# A minibinder at the strand edge of a Methylobacterium adenylate cyclase

This site on an adenylate cyclase from *Methylobacterium* poses a problem of mixed chemistry. An acidic strand edge lies beside aromatic and aliphatic side chains, so a binder has to cover nonpolar surface while accommodating charges and backbone hydrogen bonds. The binder studied here has 63 residues, forming a short strand and three helices.

Target sequence: MAVEIERKFIANPSVLALCRAGTPLVQGYLFTDAANTIRIRRAGERALITWKSPRRGASRDEIEFAIAPEDGAALLATVPPDRRLEKTRYRVAHAGAMWDVDVFGGELAGLILAEIELEREDQPVVLPPWVEREVTDDARYRNSRLAAGPRPERQAA

Starting binder sequence: MRRRHLEPSEAARRAFRSGDGYLPEALERYLEVMEREFPEEREPLRAFRGAVRAWRRQLERAR

The predicted pose of the binder on its target:
Amino acid sequence: MAVEIERKFIANPSVLALCRAGTPLVQGYLFTDAANTIRIRRAGERALITWKSPRRGASRDEIEFAIAPEDGAALLATVPPDRRLEKTRYRVAHAGAMWDVDVFGGELAGLILAEIELEREDQPVVLPPWVEREVTDDARYRNSRLAAGPRPERQAA
Amino acid sequence: MRRRHLEPSEAARRAFRSGDGYLPEALERYLEVMEREFPEEREPLRAFRGAVRAWRRQLERAR
């Protein structure tokens, strides 16, 4: 079974000079338990609902579909602030690869995270000069944890 | 595992808006229509609907 392989990094604010035409994202976690995640996300003018199955090792099922924006707004309004976050996502090219650069807002303002999806675990990655520190395995930088606060410090704890 | 992006029909969207506006039940109705329209994805859609029922139970236990 193909495994989603993603590496996540803290990014330096210098990356902002490369960020153009970002997509504003507001997302809320309607329900999370040991087995499931249900997320509502507004991405620009679209509303998306996502279910993620229980993780089995490094893999899980995911279903995502668009819903009407007003229905998405109703779902998002049910989510308390400690289960919501906002960010703008930019795509930034470096050395032939595309990076997702998330610039957080609200109570997370000042946090910038970069992610790259890989085809193989051992795929070589040329790190951009604006990458500071890898946080792939730091649970404090998972989106659901970031929504709950408080914001992790820029330096690793 | 598989990532699935599905395109809901107008019937699914109408099902969401039926009833009294209780959002977990609205999403359950949406997913029931999706299960009929996407039979090849019935298993994961049923699991998704199961997760929505768990969300509903959590809300009902809290209040």

All structures are computed, and every gain, loss or preservation of binding is a computational judgement rather than a measurement. Each variant is built on the working design, the best so far, and compared with it. Target residues are labelled as such; all others belong to the binder.

## The paired strand and the helical face

With His5 to Leu, Leu23 to Lys and Ala51 to Phe in place, the binder is predicted to bind far worse. Leu5 adds contact with target Phe65, and Phe51 with target Phe31 and Trp51. However, Lys23 leaves the target helix at Ala74, Leu75 and Thr78, while Leu27 and Phe48 lose target Ile49. A charge may suit that largely nonpolar helix surface poorly, though the substitutions cannot be separated.

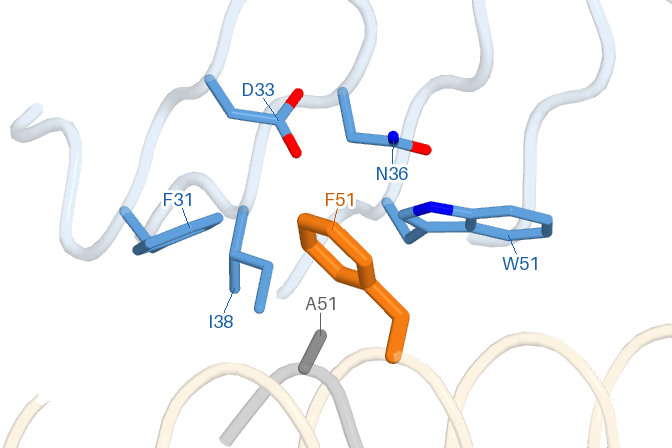
Ala51 to Phe near target Phe31, Asn36, Ile38 and Trp51, with the old side chain gray, the new one orange and target residues blue. Here and below, any dashes link polar atoms that lie close in one sampled model; the text follows the consensus of the predictions, so the two can differ.

In the model, Met1 to Leu with Arg2 to Tyr leaves binding about the same. Leu1 gives up target Arg60, and Tyr2 meets target Ala2 but loses the backbone hydrogen bond to target Glu62. The tip of the strand seems tolerant, and the starting design is retained.

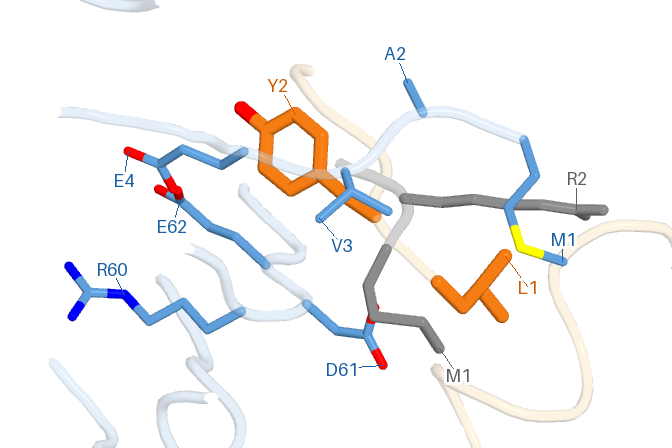
Met1 to Leu and Arg2 to Tyr near target Ala2, Arg60 and Glu62.

Against the working design, Phe48 to Trp with Trp55 to Phe likely loses on predicted binding. Trp48 meets the same hydrophobic cluster as before: target Ile38, Ile49, Trp51, Ile63 and Phe65. Phe55 lacks the indole NH and loses the hydrogen bond to the target Leu30 backbone. Either that loss or the extra bulk at 48 could be responsible.

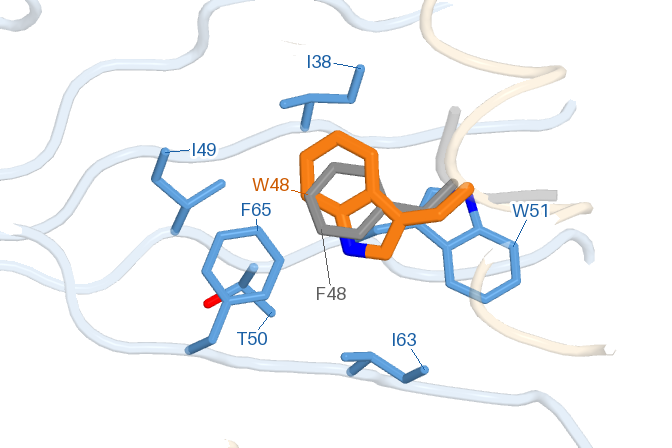
Phe48 to Trp among target Ile38, Ile49, Trp51, Ile63 and Phe65.

## The target helix and the surface around target Phe65

With Phe16 to Glu and Ala47 to Phe, the binder is expected to bind worse. Phe16 lay against target Asp71 and Leu75, whereas Glu16 only grazes target Ile67, perhaps repelled by the aspartate. Phe47 finds no partner beyond target Trp51, which alanine already reached.

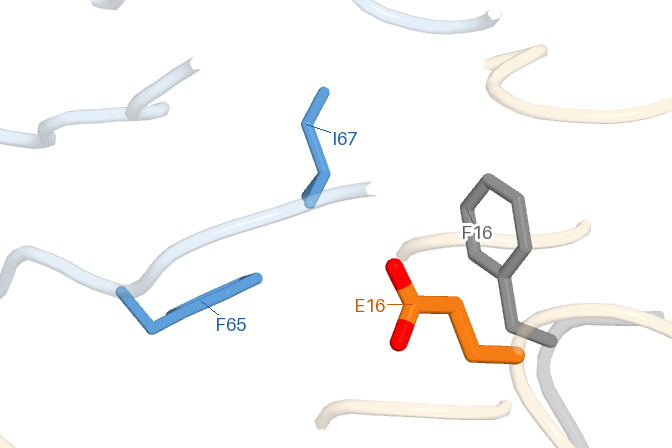
Phe16 to Glu near target Phe65 and Ile67, with the old binder laid onto the new pose.

Leu23 to Phe, Leu31 to Phe and Ala47 to Glu appear to weaken modelled binding. Each new residue keeps its predecessor's partners, but Met34 loses target Phe65 and Leu45 loses target Ile63. The larger rings may displace their neighbours, although the contacts identify no single cause.

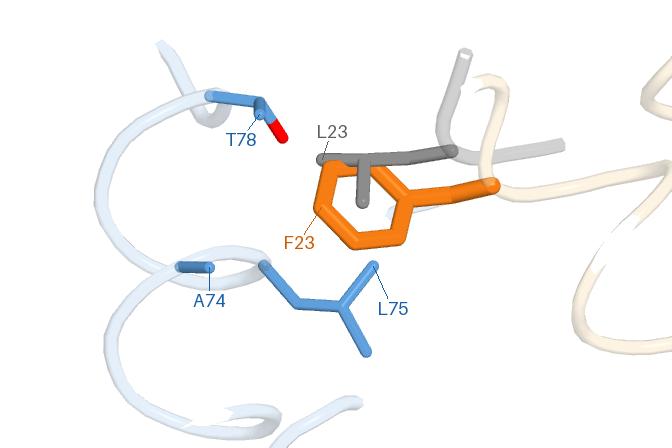
Leu23 to Phe beside target Ala74, Leu75 and Thr78.

Leu27 to Thr with Leu31 to Met is predicted to lose to the working design. Met31 preserves contact with target Phe65, but the shorter, more polar Thr27 scarcely reaches target Ile49, and Phe48 loses target Ile38. Looser hydrophobic packing is a reasonable explanation.

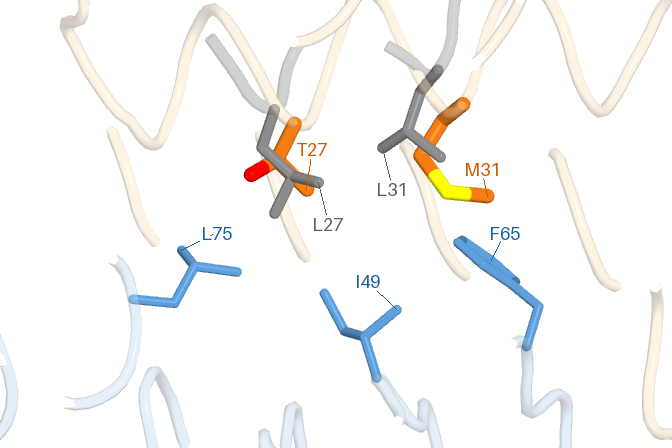
Leu27 to Thr and Leu31 to Met near target Ile49, Phe65 and Leu75.

With His5 to Asp and Leu23 to Pro, the binder is expected to bind about as well as before. Asp5 brings a like charge near target Glu64, and Pro23 retains only target Leu75. Both look unfavourable, so the contacts do not explain the tie. Neither substitution is kept.

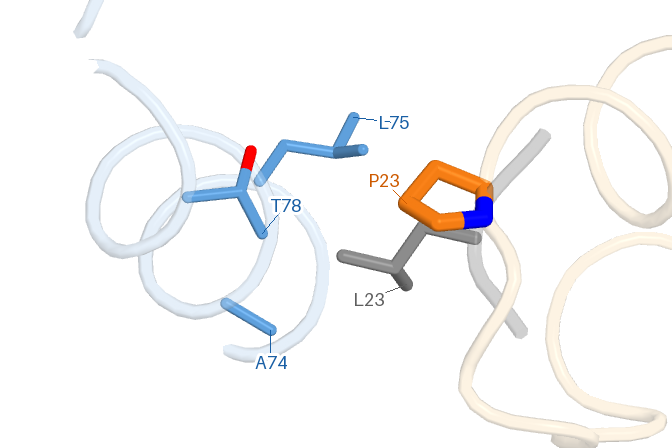
Leu23 to Pro beside target Ala74, Leu75 and Thr78.

## The hydrophobic cluster and its rim

In the model, Pro8 to Gly with Phe48 to Ile leaves the binder worse at binding. Gly8 loses target Phe65, and Ile48 keeps target Trp51 and Ile63 while losing target Ile38, Ile49 and Phe65. A branched aliphatic side chain probably cannot span this cluster, and glycine may also loosen the loop.

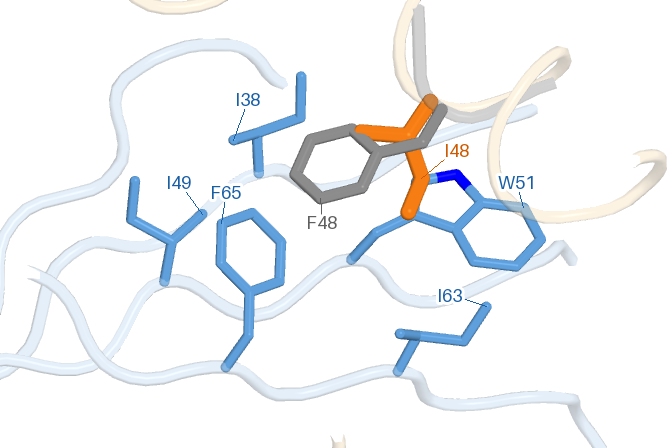
Phe48 to Ile among target Ile38, Ile49, Trp51, Ile63 and Phe65.

Leu45 to Val with Ala54 to Phe likely falls behind in predicted binding. The shorter Val45 largely withdraws from target Ile63, and Phe16 loses target Leu75. Phe54 meets only target Phe31, as alanine did, so its ring seems to offer little compensation.

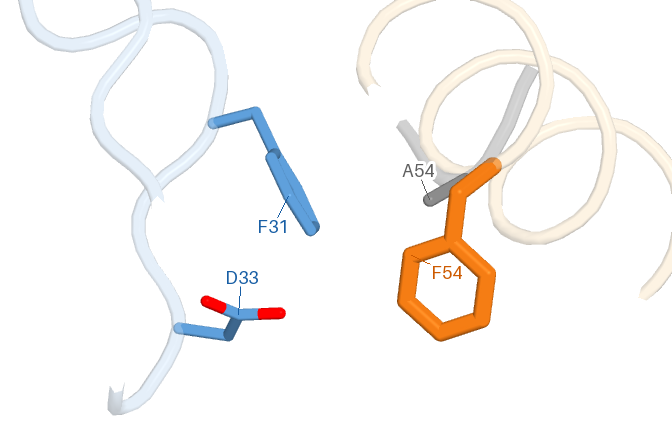
Ala54 to Phe near target Phe31 and Asp33.

With Leu6 to Lys, Phe48 to His and Ala51 to Val, predicted binding is far worse. The complex cannot be modelled reliably, so its contacts are unknown. Leu6 had paired with the target Glu64 backbone and Phe48 had filled the cluster; altering both may undermine strand and helix together.

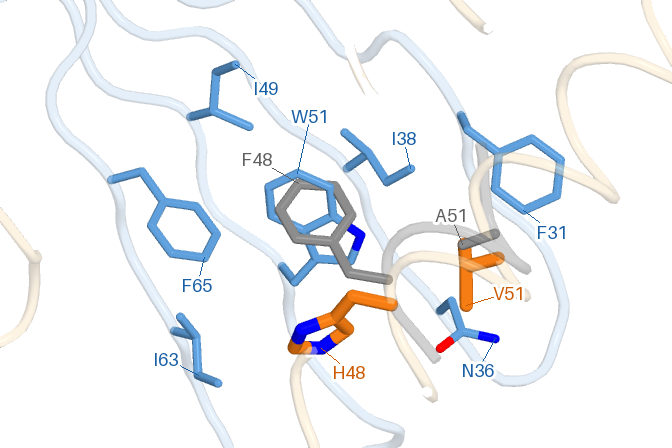
Phe48 to His and Ala51 to Val near target Asn36, Ile38, Trp51 and Phe65.

Leu23 to Tyr with Pro44 to Leu appears to improve modelled binding. Tyr23 lies against target Ala74 and Leu75, while Leu44 extends beyond target Ile63 to target Trp51 and Asp61. Phe16 gains target Ile49 and Ile67, although Arg17 loses its salt bridges to target Glu70 and Asp71. Broader nonpolar coverage may outweigh that loss, and both substitutions enter the working design.

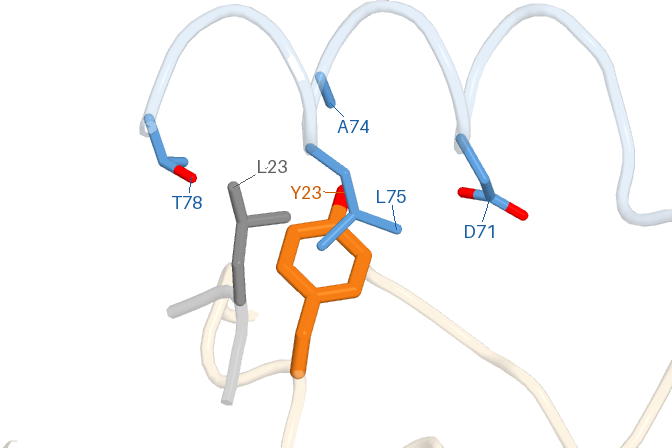
Leu23 to Tyr beside target Asp71, Ala74, Leu75 and Thr78.

## Charged residues around the cluster

Against this working design, His5 to Asp with Ala51 to Lys is predicted to lose by a wide margin. Asp5 again approaches target Glu64, and Lys51 touches target Asn36 and Trp51 without forming a salt bridge. Phe16 loses its new contacts. Uncompensated charge may be costly, but Asp5 was tolerated earlier and cannot simply be blamed.

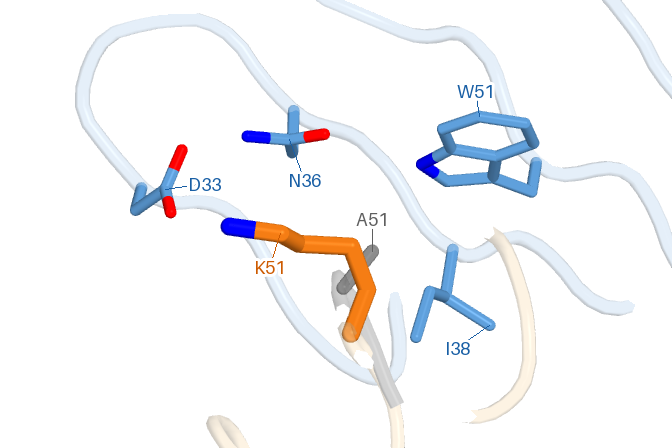
Ala51 to Lys near target Asp33, Asn36 and Trp51.

With Glu25 to Asp, Tyr30 to Met and Ala51 to Lys, the binder is expected to bind better. Here Lys51 forms a salt bridge with target Asp33. Met30 reaches target Ile67 as well as Phe65, Arg17 recovers its salt bridges, and Asp25 stays off the interface. Phe16 again loses target Ile49 and Ile67. The effect of Lys51 seems to depend on the accompanying substitutions, and all three are carried forward.

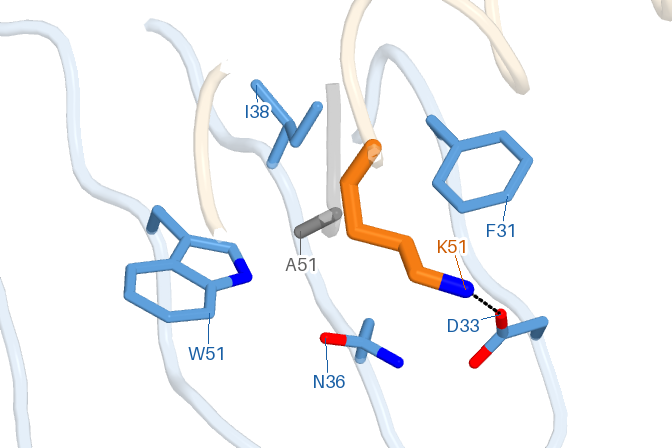
Ala51 to Lys near target Phe31, Asp33 and Asn36.

Arg4 to Asn, Arg17 to Lys and Leu27 to Asp leave modelled binding far worse, with no dependable placement of the binder. Asn4 cannot replace the salt bridge to target Asp61, and Asp27 puts a charge where leucine met target Ile49 and Phe65. Either seems more disruptive than Lys17, which preserves the positive charge.

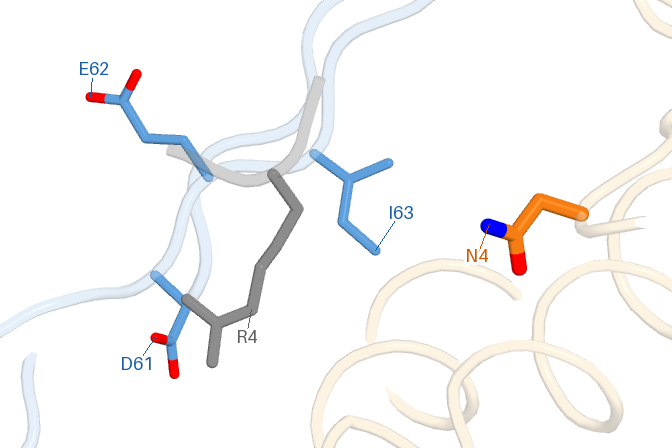
Arg4 to Asn near target Asp61, Glu62 and Ile63, with the variant laid onto the earlier pose.

His5 to Lys with Ala47 to Glu likely wins on predicted binding. Glu47 keeps target Trp51 and adds a salt bridge to target Arg56, which was absent when Glu47 accompanied Phe23 and Phe31. Lys5 only brushes target Glu64 but may complement the acidic strand. Both join the working design, with their separate contributions unresolved.

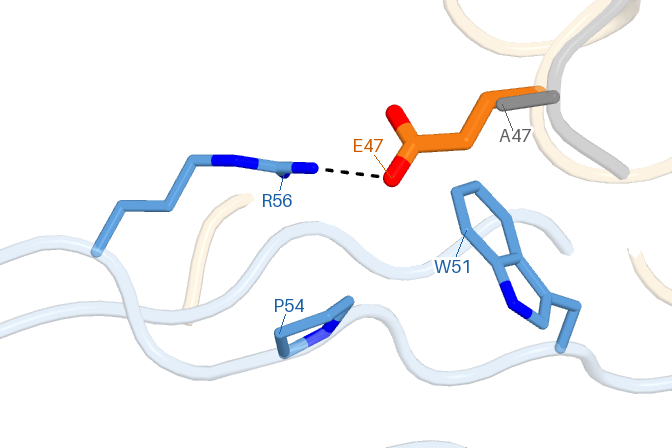
Ala47 to Glu near target Trp51, Pro54 and Arg56.

## The outer helix contacts and the strand edge

With Tyr23 to Leu and Ala54 to Val, the binder is predicted to bind far worse. Leu23 touches target Leu30 and Leu75 but gives up target Ala74 and Thr78, and Val54 loses target Phe31. Since the starting design accommodated Leu23, the cost may reflect the altered surroundings or the valine, whose branching suits helices poorly.

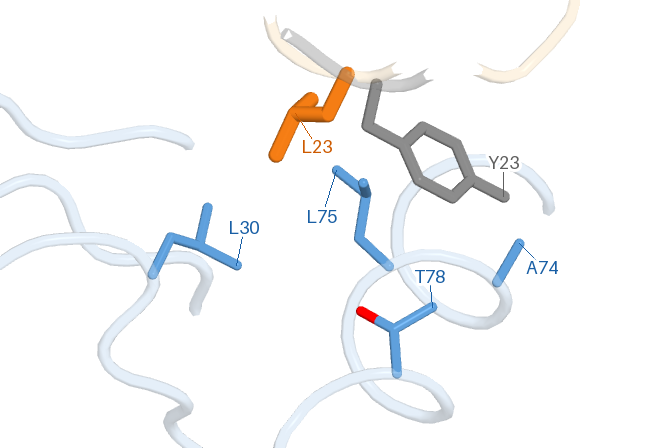
Tyr23 to Leu near target Leu30, Ala74, Leu75 and Thr78.

In the model, Met1 to Ser, Leu6 to Asp and Phe16 to Met greatly weaken binding. Ser1 abandons the contacts with target Glu4, Lys52, Arg60 and Glu62. Asp6 sits near the like charge of target Glu64, and both it and Arg2 lose backbone pairing, suggesting a frayed strand. Met16 makes only slight contact with target Asp71.

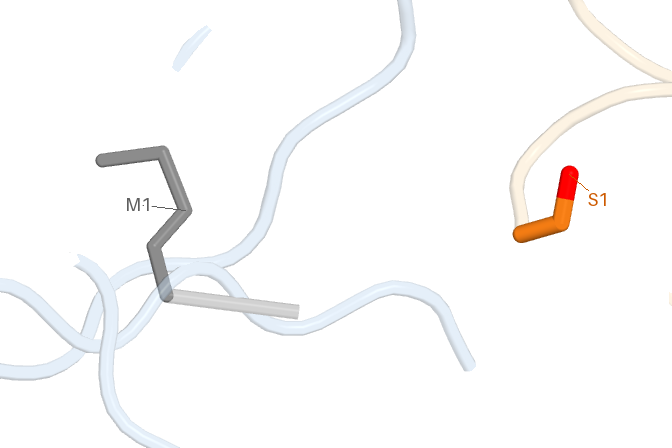
Met1 to Ser, with the old binder laid onto the new pose and no target residue close enough to draw.

Leu6 to Glu with Phe48 to Leu is predicted to fall far behind the working design, and no reliable complex emerges. Glu6 would presumably face the acidic strand, while Leu48 offers the cluster less surface than phenylalanine. Neither effect is isolated.

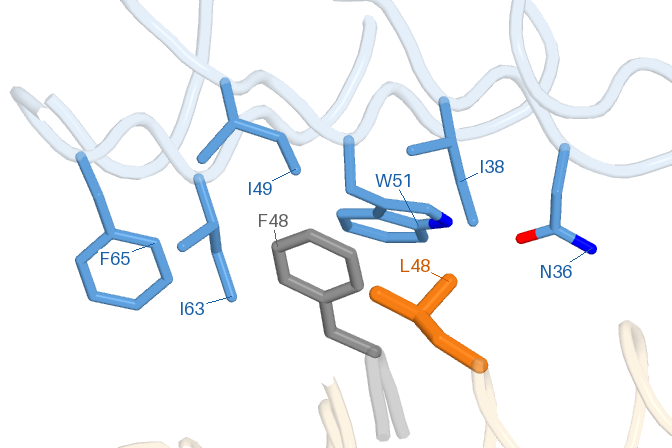
Phe48 to Leu near target Ile38, Ile49, Trp51, Ile63 and Phe65.

## The resulting interface

The best design overall carries Lys5, Tyr23, Asp25, Met30, Leu44, Glu47 and Lys51. It is predicted to bind far better than the starting design, with a confidently modelled interface.

Final binder sequence: MRRRKLEPSEAARRAFRSGDGYYPDALERMLEVMEREFPEERELLREFRGKVRAWRRQLERAR

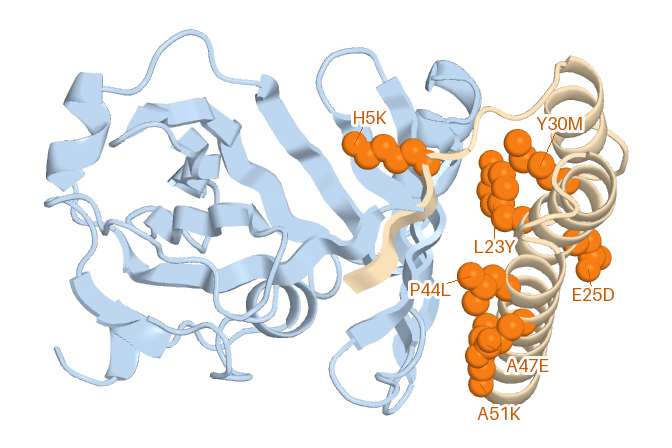
The final complex, with the target pale blue, the binder pale orange and side chains that differ from the start as orange spheres.

The predictions favour a strand that pairs with the backbone of target Arg60, Glu62 and Glu64, with Arg2, Arg3 and Arg4 meeting nearby carboxylates and Leu6 remaining uncharged. They favour phenylalanine at 48 across the hydrophobic cluster, supported by nonpolar residues at 27, 30, 31, 44 and 45. Phe16 and Tyr23 cover the target helix, and Trp55 bonds to the target Leu30 backbone. At the rim, charges are favoured where they find partners: Arg17 with target Glu70 and Asp71, Glu47 with target Arg56, and Lys51 with target Asp33.

Because substitutions always came in groups, these preferences are inferences. The predictions argue against replacing Phe48, introducing charge at 6, 16 or 27, shortening Leu27 or Leu45, and enlarging Ala54.